# Tuning a minibinder for a DUF6916 protein

The target was a DUF6916 domain-containing protein from Oxalobacteraceae.

Target sequence: MTISLEQVHPLIGNKFQLETSNGVMHLELVEAEERPRRGIPENFRTPLLLIFAGSSRQPLAQDNYFVEHPALGRHVWTIAPTLADHAKGQYQRPHEDGGTCVYYQVFFN

Starting minibinder: STPILFITKEELKKYGITKLITKFAKENGFIKEPGLYVYADEFEVDDDDEDDENVEIRYYRVGILRPDPDSNEGIKINPFDLKVIIR

Structure prediction before any mutation:
């Protein structure tokens, strides 16, 4: 796991390509943040959280997905739905495909 | 959908949230091998459906961490959101 906050933070707003069994789709990186270590052992990295926005019309189940971005290359990441951006008390944002945004988390440890 | 952990204020004070979430994760199959570390990171959710003043609701992003910093793609340590109801 060599993905760092420095590598991904400039990519906020970029679209990442996902390969699924139903074809290629895109997610937008909307948040990248290191989270507090909370006393995890020293040999663990500082946790890195990415939040992606996708469309309610193409929902993803929690699974491992091939993810690609030109700046990072091709990876297999575990992607899981999250309530995180709903937590701000706002209605879901419109998605460019006419649906609403739904959000996903990728967590690096 | 989102798994739910029910606890009492007494349990929370006695054991702490991390131990209670760890027990939940083990009992519900989120932890399948020894040596994993449970990371719990609280976040805010605006959930108007839970307006019972005698009940506190917290949401945690739960990470199941491996102590292998050289792990590469395909390592399946899945995060999940957890709703905790404290009564």
């Amino acid at each position: 796991m060599t993905i760092s906050l420095e590598q991904v933070h400039p990519l906020i707003g970029n679209k990442f390509q996902l390969e699924t069994s139903n074809g290629v789709m895109h997610l937008e990186l909307v948040e990248a943040e290191e989270r507090p270590r909370r006393g995890i052992p020293e040999n663990f990295r500082t946790p890195l959280l990415l939040i992606f926005a996708g469309s309610s019309r193409q929902p993803l189940a929690q699974d491992n997905y091939f993810v690609e971005h030109p700046a990072l290359g091709r990876h297999v990441w575990t992607i899981a739905p999250t309530l995180a951006d709903h937590a701000k008390g706002q209605y879901q944002r419109p998605h460019e495909d006419g649906g609403t945004c739904v959000y996903y988390q990728v967590f690096f440890n | 959908s989102t798994p739910i952990l029910f606890i009492t204020k007494e349990e929370l004070k006695k054991y702490g949230i991390t131990k209670l979430i760890t027990k939940f994760a083990k009992e519900n199959g989120f932890i399948k091998e020894p040596g994993l570390y449970v990371y719990a990171d609280e976040f805010e959710v605006d959930d108007d459906d839970e307006d019972d003043e005698n009940v506190e609701i917290r949401y945690y992003r739960v990470g199941i961490l491996r102590p292998d910093p050289d792990s590469n793609e395909g390592i399946k340590i899945n995060p999940f959101d957890l709703k905790v109801i404290i009564r």

Every structure and binding outcome here came from computation rather than experiment.

## Trial 1: P67A+G74L

The P67A+G74L variant showed sharply reduced predicted binding. In the parent, the best design so far, binder Pro67 rested against target Phe44, while binder Gly74 had no steady partner. The variant could not be placed reliably on the target. Losing proline's rigid ring or crowding the glycine site could each have been responsible.

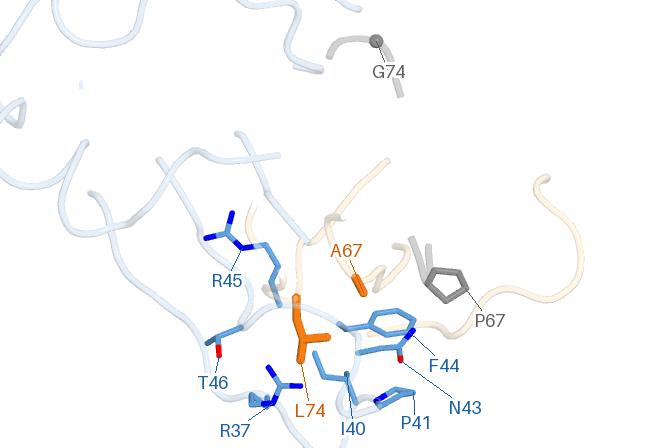
P67A+G74L overlaid on the parent's pose, with old side chains in gray, new ones in orange and target residues, including Ile40, Phe44 and Arg45, in blue. In every panel, a dashed line is a polar contact in that particular model; some don't hold up in repeat predictions, and the text doesn't count them.

## Trial 2: R61V+I64K

With R61V+I64K, the binder's modelled hold became much looser. Binder Arg61 had lain against target Leu49 and Gln105, hydrogen bonding to the latter, whereas binder Ile64 made no consistent contact. No dependable complex emerged. Valine lacks arginine's reach and hydrogen bond donors, though the new lysine may also have unsettled the binder's fold.

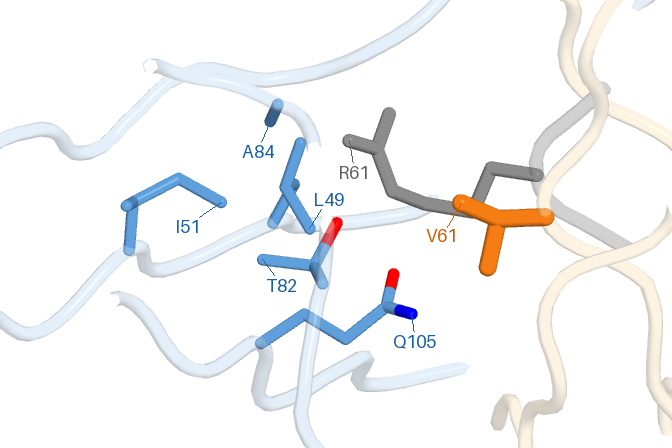
R61V on the parent's pose, with target Leu49, Ile51 and Gln105.

## Trial 3: E44Y+F80H

For the E44Y+F80H variant, computed affinity declined steeply. Binder Glu44 had no regular target partner, and binder Phe80 only grazed target Gln105. With the variant's placement uncertain, these sparse contacts did not explain the loss.

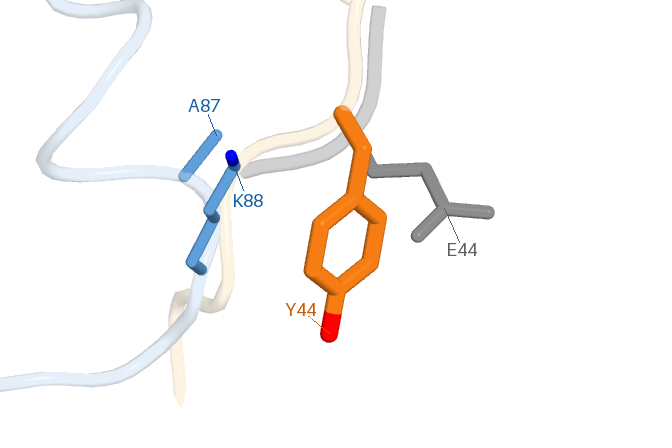
E44Y on the parent's pose, with target Ala87 and Lys88.

## Trial 4: E44M+D70Y

Once E44M+D70Y was in the sequence, expected affinity was far lower. Both mutations replaced acidic binder loop residues with more hydrophobic ones. Neither original residue had steadily touched the target, and the variant found no convincing binding position, so the cause remained unclear.

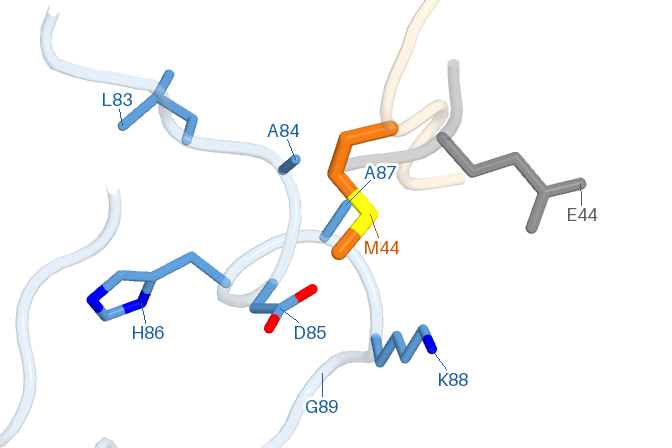
E44M on the parent's pose, with the target loop from Leu83 to Gly89.

## Trial 5: D46Y+K76I

The binder with D46Y+K76I was predicted to bind far more avidly than the parent. Binder Asp46 had lacked a partner, but Tyr46 lay against target His86. Binder Lys76 had only brushed target Thr78, while Ile76 met target Phe107.

Elsewhere, binder Glu44 gained a backbone-to-backbone hydrogen bond with target His86, and binder Asp41 settled against target Arg35. Binder Phe43 traded target Ala84 for Asp85, and binder Arg61 lost its hydrogen bond to target Gln105. Better packing against the target's rings plausibly helped, though neither mutation was tested alone. This variant became the parent.

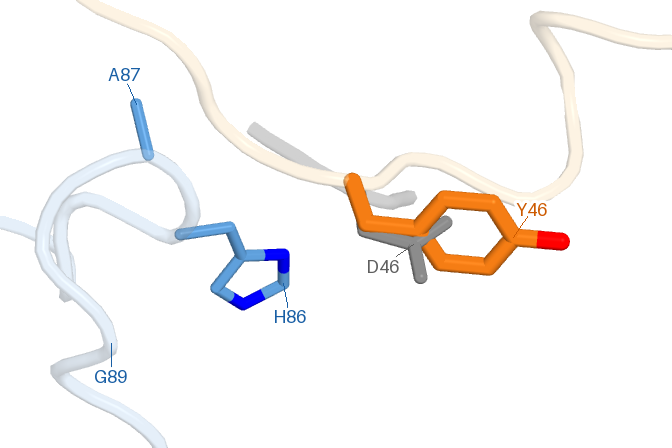
D46Y with target His86, Ala87 and Gly89.

## Trial 6: N72V+E73S

The N72V+E73S variant showed reduced binding in the prediction. Binder position 72 only skimmed the target with either side chain. Binder Glu73, however, had leaned on target Arg45 and Asn109, and the shorter Ser73 made only glancing contacts. Binder Pro79 also left target Ala80. Lost reach at position 73 was one plausible cause.

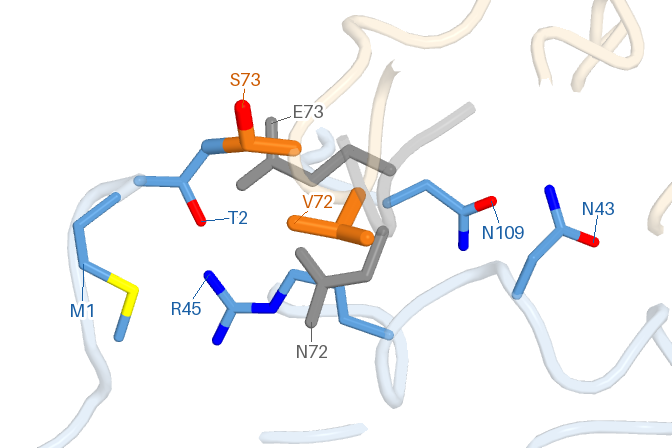
N72V+E73S with target Thr2, Asn43, Arg45 and Asn109.

## Trial 7: Y39R+Y46W

Y39R+Y46W greatly loosened the binder's predicted grip. Binder Tyr39 had hydrogen bonded to the backbone of target Pro36 while nestling among Arg37, Arg38, Ile40, Pro47 and Phe107. Arginine would bring positive charge into this partly hydrophobic, arginine-bordered site. Tryptophan may also have disturbed binder position 46's contact with target His86, but there was no trustworthy complex to inspect.

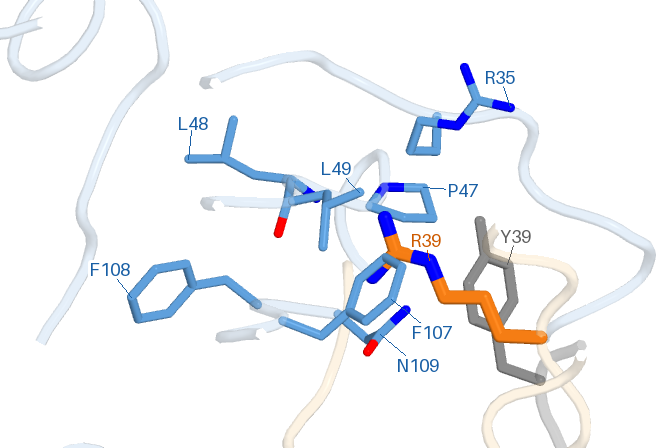
Y39R on the parent's pose, with target Arg35, Pro47, Leu49 and Phe107.

## Trial 8: D41E+P67I

For the D41E+P67I variant, modelled affinity fell sharply. Binder Asp41 had formed salt bridges with target Arg35 and Arg38, but the longer Glu41 kept only Arg35. Binder Ile67 retained proline's contact with target Phe44 and added Asn43.

Meanwhile, binder Arg61 ended up near the like-charged target Arg35, and binder Glu44 lost its backbone bond to target His86 and its contact with Ala87. Preserving charge at position 41 apparently did not preserve geometry, although P67I may have contributed.

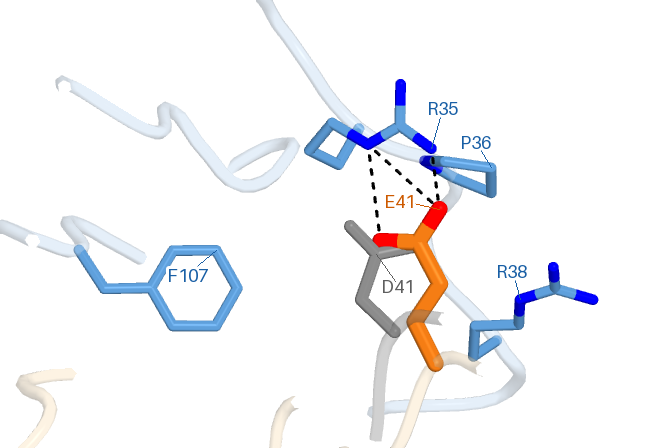
D41E with target Arg35, Pro36, Arg38 and Phe107.

## Trial 9: Y37K+F43R

With Y37K+F43R in place, predicted affinity was much lower. Binder Tyr37 had covered target Pro41 and Phe44, and binder Phe43 had covered target Leu83 and Asp85. Neither replacement held a steady contact. The binder shifted, losing Glu44's backbone bond to target His86 and Val45's contact with target Leu83. Flexible, positive side chains seemed poor substitutes for rings on these largely nonpolar patches.

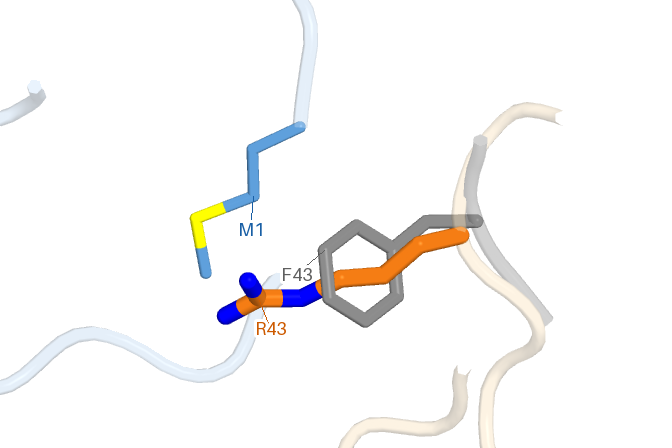
F43R with target Met1, the parent binder overlaid on the new pose.

## Trial 10: Y37E+I76Q

The binder with Y37E+I76Q was expected to bind more avidly than the parent. Binder Glu37 still lay against target Pro41 and Phe44, so that contact did not require a ring. Binder Gln76 exchanged isoleucine's packing against target Phe107 for a hydrogen bond to target Asn109.

That bond may have helped, as may extra negative charge near an arginine-rich target loop, but the effects could not be separated. Both mutations were carried into the new parent.

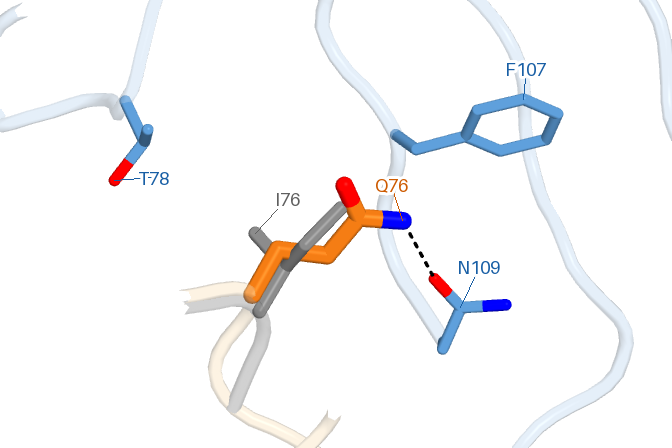
I76Q with target Thr78, Phe107 and Asn109.

## Trial 11: A40L+E73Q

The A40L+E73Q variant showed much weaker computed binding. In this parent, binder Glu73 hydrogen bonded to target Thr2 and formed a salt bridge with target Arg45. Neutral Gln73 scarcely reached either, suggesting that the charge mattered.

Binder Leu40, like alanine, only brushed target Arg38, but its bulk may have disturbed its strand: binder Glu37 lost target Pro41, and binder Tyr39 lost target Arg37.

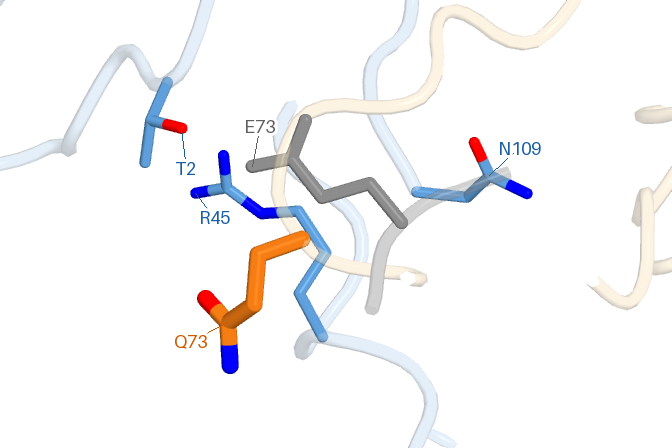
E73Q with target Thr2, Arg45 and Asn109.

## Trial 12: Q76F+P79Y

With Q76F+P79Y, the predicted hold was looser. Binder Phe76 gave up the hydrogen bond to target Asn109 and spread over Pro47 and Phe107 through Asn109. Binder Pro79 had touched target Gln62, Thr78 and Ala80; Tyr79 left Gln62, bonded to Thr78's backbone and reached Gln105 through Phe107.

However, binder Glu73 lost its salt bridge to target Arg45, and binder Gly74 lost its backbone bond to target Asn109. The added packing apparently did not repay those polar losses.

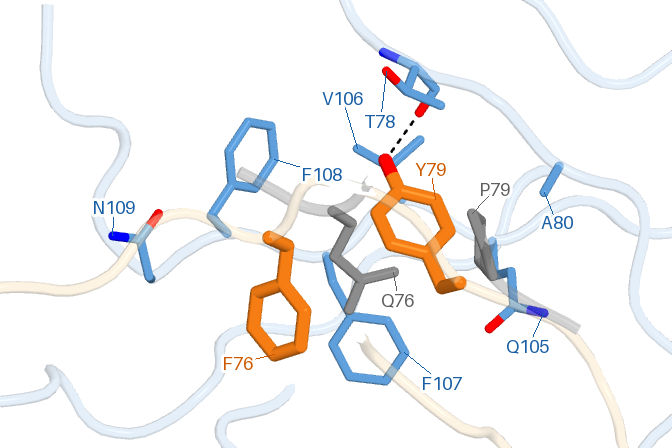
Q76F+P79Y with target Thr78, Ala80 and Gln105 through Asn109.

## Trial 13: D41P+F43I

For the D41P+F43I variant, expected affinity dropped steeply, and no reliable binding arrangement emerged. Proline could not reproduce binder Asp41's salt bridges to target Arg35 and Arg38, and it tends to distort strands. Isoleucine also removed the binder Phe43 ring that had met target Leu83 and Asp85. Either change could have been costly.

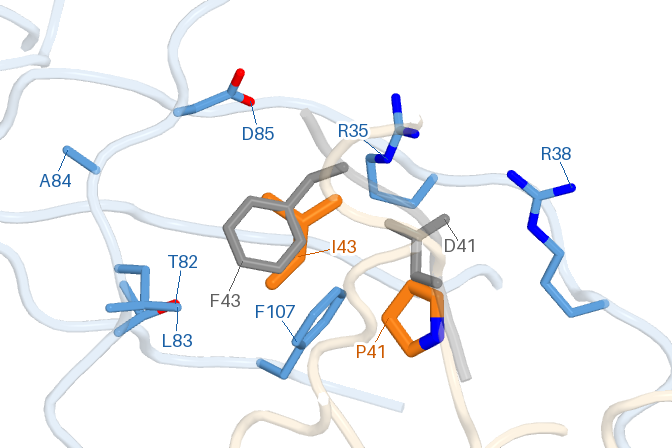
D41P+F43I on the parent's pose, with target Arg35, Arg38, Leu83 and Asp85.

## Trial 14: Y39K+E44D

Once Y39K+E44D was introduced, computed affinity was far lower, and the binder's placement became uncertain. Lysine, like arginine earlier, probably suited binder Tyr39's site beside target Arg37 and Arg38 poorly. Shortening binder Glu44 may also have weakened its packing against target His86 and Ala87.

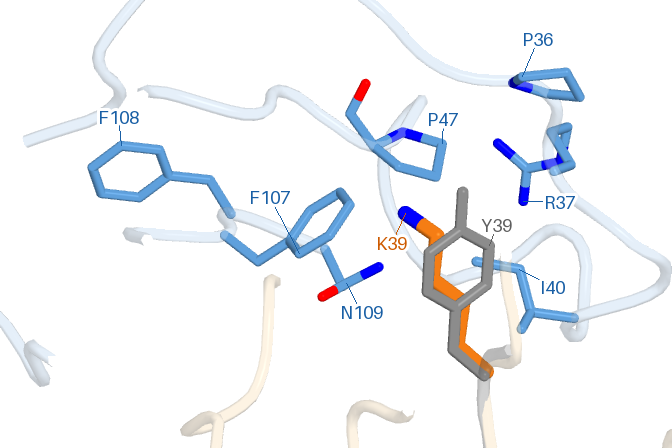
Y39K on the parent's pose, with target Pro36, Arg37, Ile40 and Phe107.

## Trial 15: E42D+R61W

The binder with E42D+R61W was predicted to bind far less avidly than the parent. Binder Glu42 had only skimmed target Arg35 and Arg38, whereas binder Arg61 had hydrogen bonded to target Thr82 and stretched along Gln105 and Phe107. A rigid tryptophan may not have fitted where slender arginine did, but the modelled complex was too uncertain to tell.

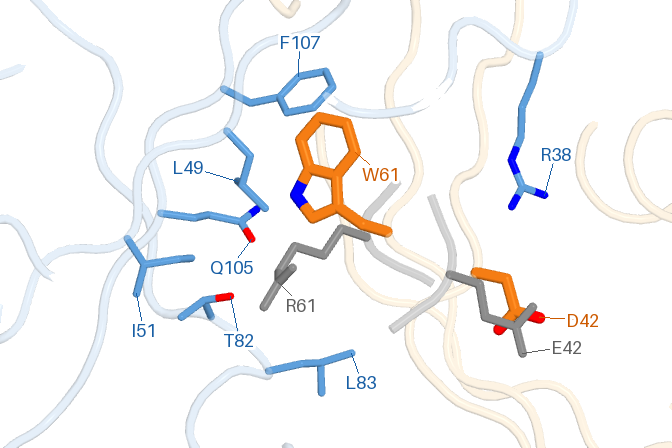
E42D+R61W with target Arg38, Thr82, Gln105 and Phe107.

## Trial 16: E44L+E73W

The E44L+E73W variant showed greatly reduced predicted binding. Binder Leu44 lost glutamate's backbone bond to target His86. Binder Trp73 still touched target Arg45, but without the salt bridge or the hydrogen bond to target Thr2. The binder moved, and its Tyr46 left target Tyr91, its partner in this parent. The glutamates' polar contacts may have helped keep the binder aligned.

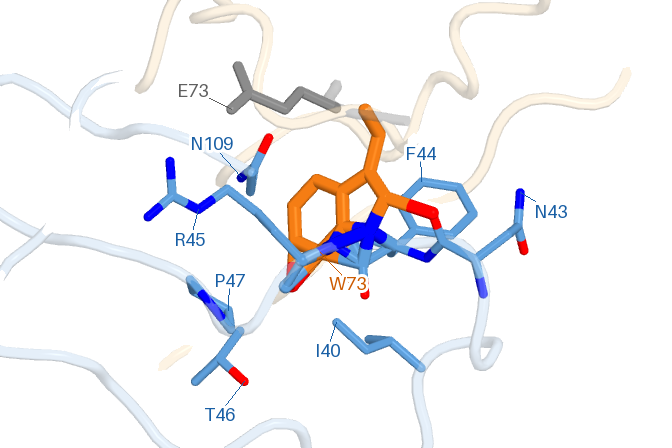
E73W with target Phe44, Arg45 and Asn109.

## Trial 17: Y39L+E44N

Y39L+E44N loosened the binder's modelled hold. Binder Leu39 kept tyrosine's packing against target Arg38, Ile40, Pro47 and Phe107, but lost Arg37 and the hydrogen bond to Pro36. Binder Asn44 preserved the backbone bond to target His86. Elsewhere, binder Asp41 lost its salt bridge to target Arg38, and binder Glu73 lost its hydrogen bond to target Thr2.

The decline was smaller than with arginine or lysine at position 39, consistent with a preference for hydrophobic bulk, although the accompanying mutations differed.

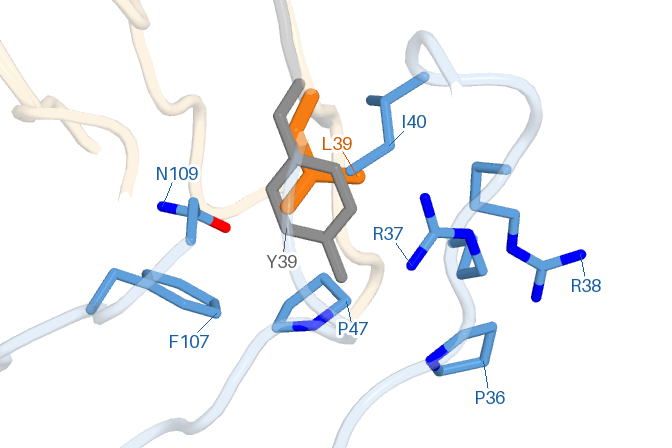
Y39L with target Pro36, Arg38, Ile40, Pro47 and Phe107.

## The best design

The trial 10 variant, carrying Y37E+D46Y+K76Q relative to the start, ranked highest and was predicted to bind far better than the starting design.

Final sequence: STPILFITKEELKKYGITKLITKFAKENGFIKEPGLEVYADEFEVYDDDEDDENVEIRYYRVGILRPDPDSNEGIQINPFDLKVIIR

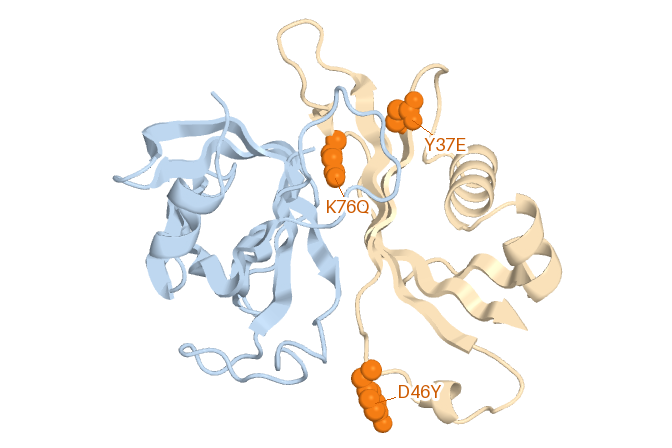
The final complex, with the target in pale blue, the binder in pale orange and the Y37E+D46Y+K76Q side chains as orange spheres.

## What this target wants from a binder

Because mutations came in pairs, preferences at single positions remain inferences. The predictions favored binder Tyr39, whose ring filled the site around target Ile40, Pro47 and Phe107 while it hydrogen bonded to Pro36. They also favored well-placed acids on the binder: short Asp41 for target Arg35 and Arg38, and Glu73 for target Arg45.

Along the target loop from Leu83 to Tyr91, the preferred binder offered aromatic Phe43 and Tyr46, plus a backbone bond from Glu44. Binder Tyr59 and Asp81 also met target Leu83, but were never varied. Slender binder Arg61 spanned target Thr82, Gln105 and Phe107. Binder Glu37 and Pro67 covered target Phe44, while binder Gly74 and polar Gln76 hydrogen bonded to target Asn109.

The predictions disfavored variants with positive charge at binder positions 37, 39 or 43, replacements for Asp41, Arg61 or Glu73, and bulky rings that added packing at the expense of existing hydrogen bonds and salt bridges.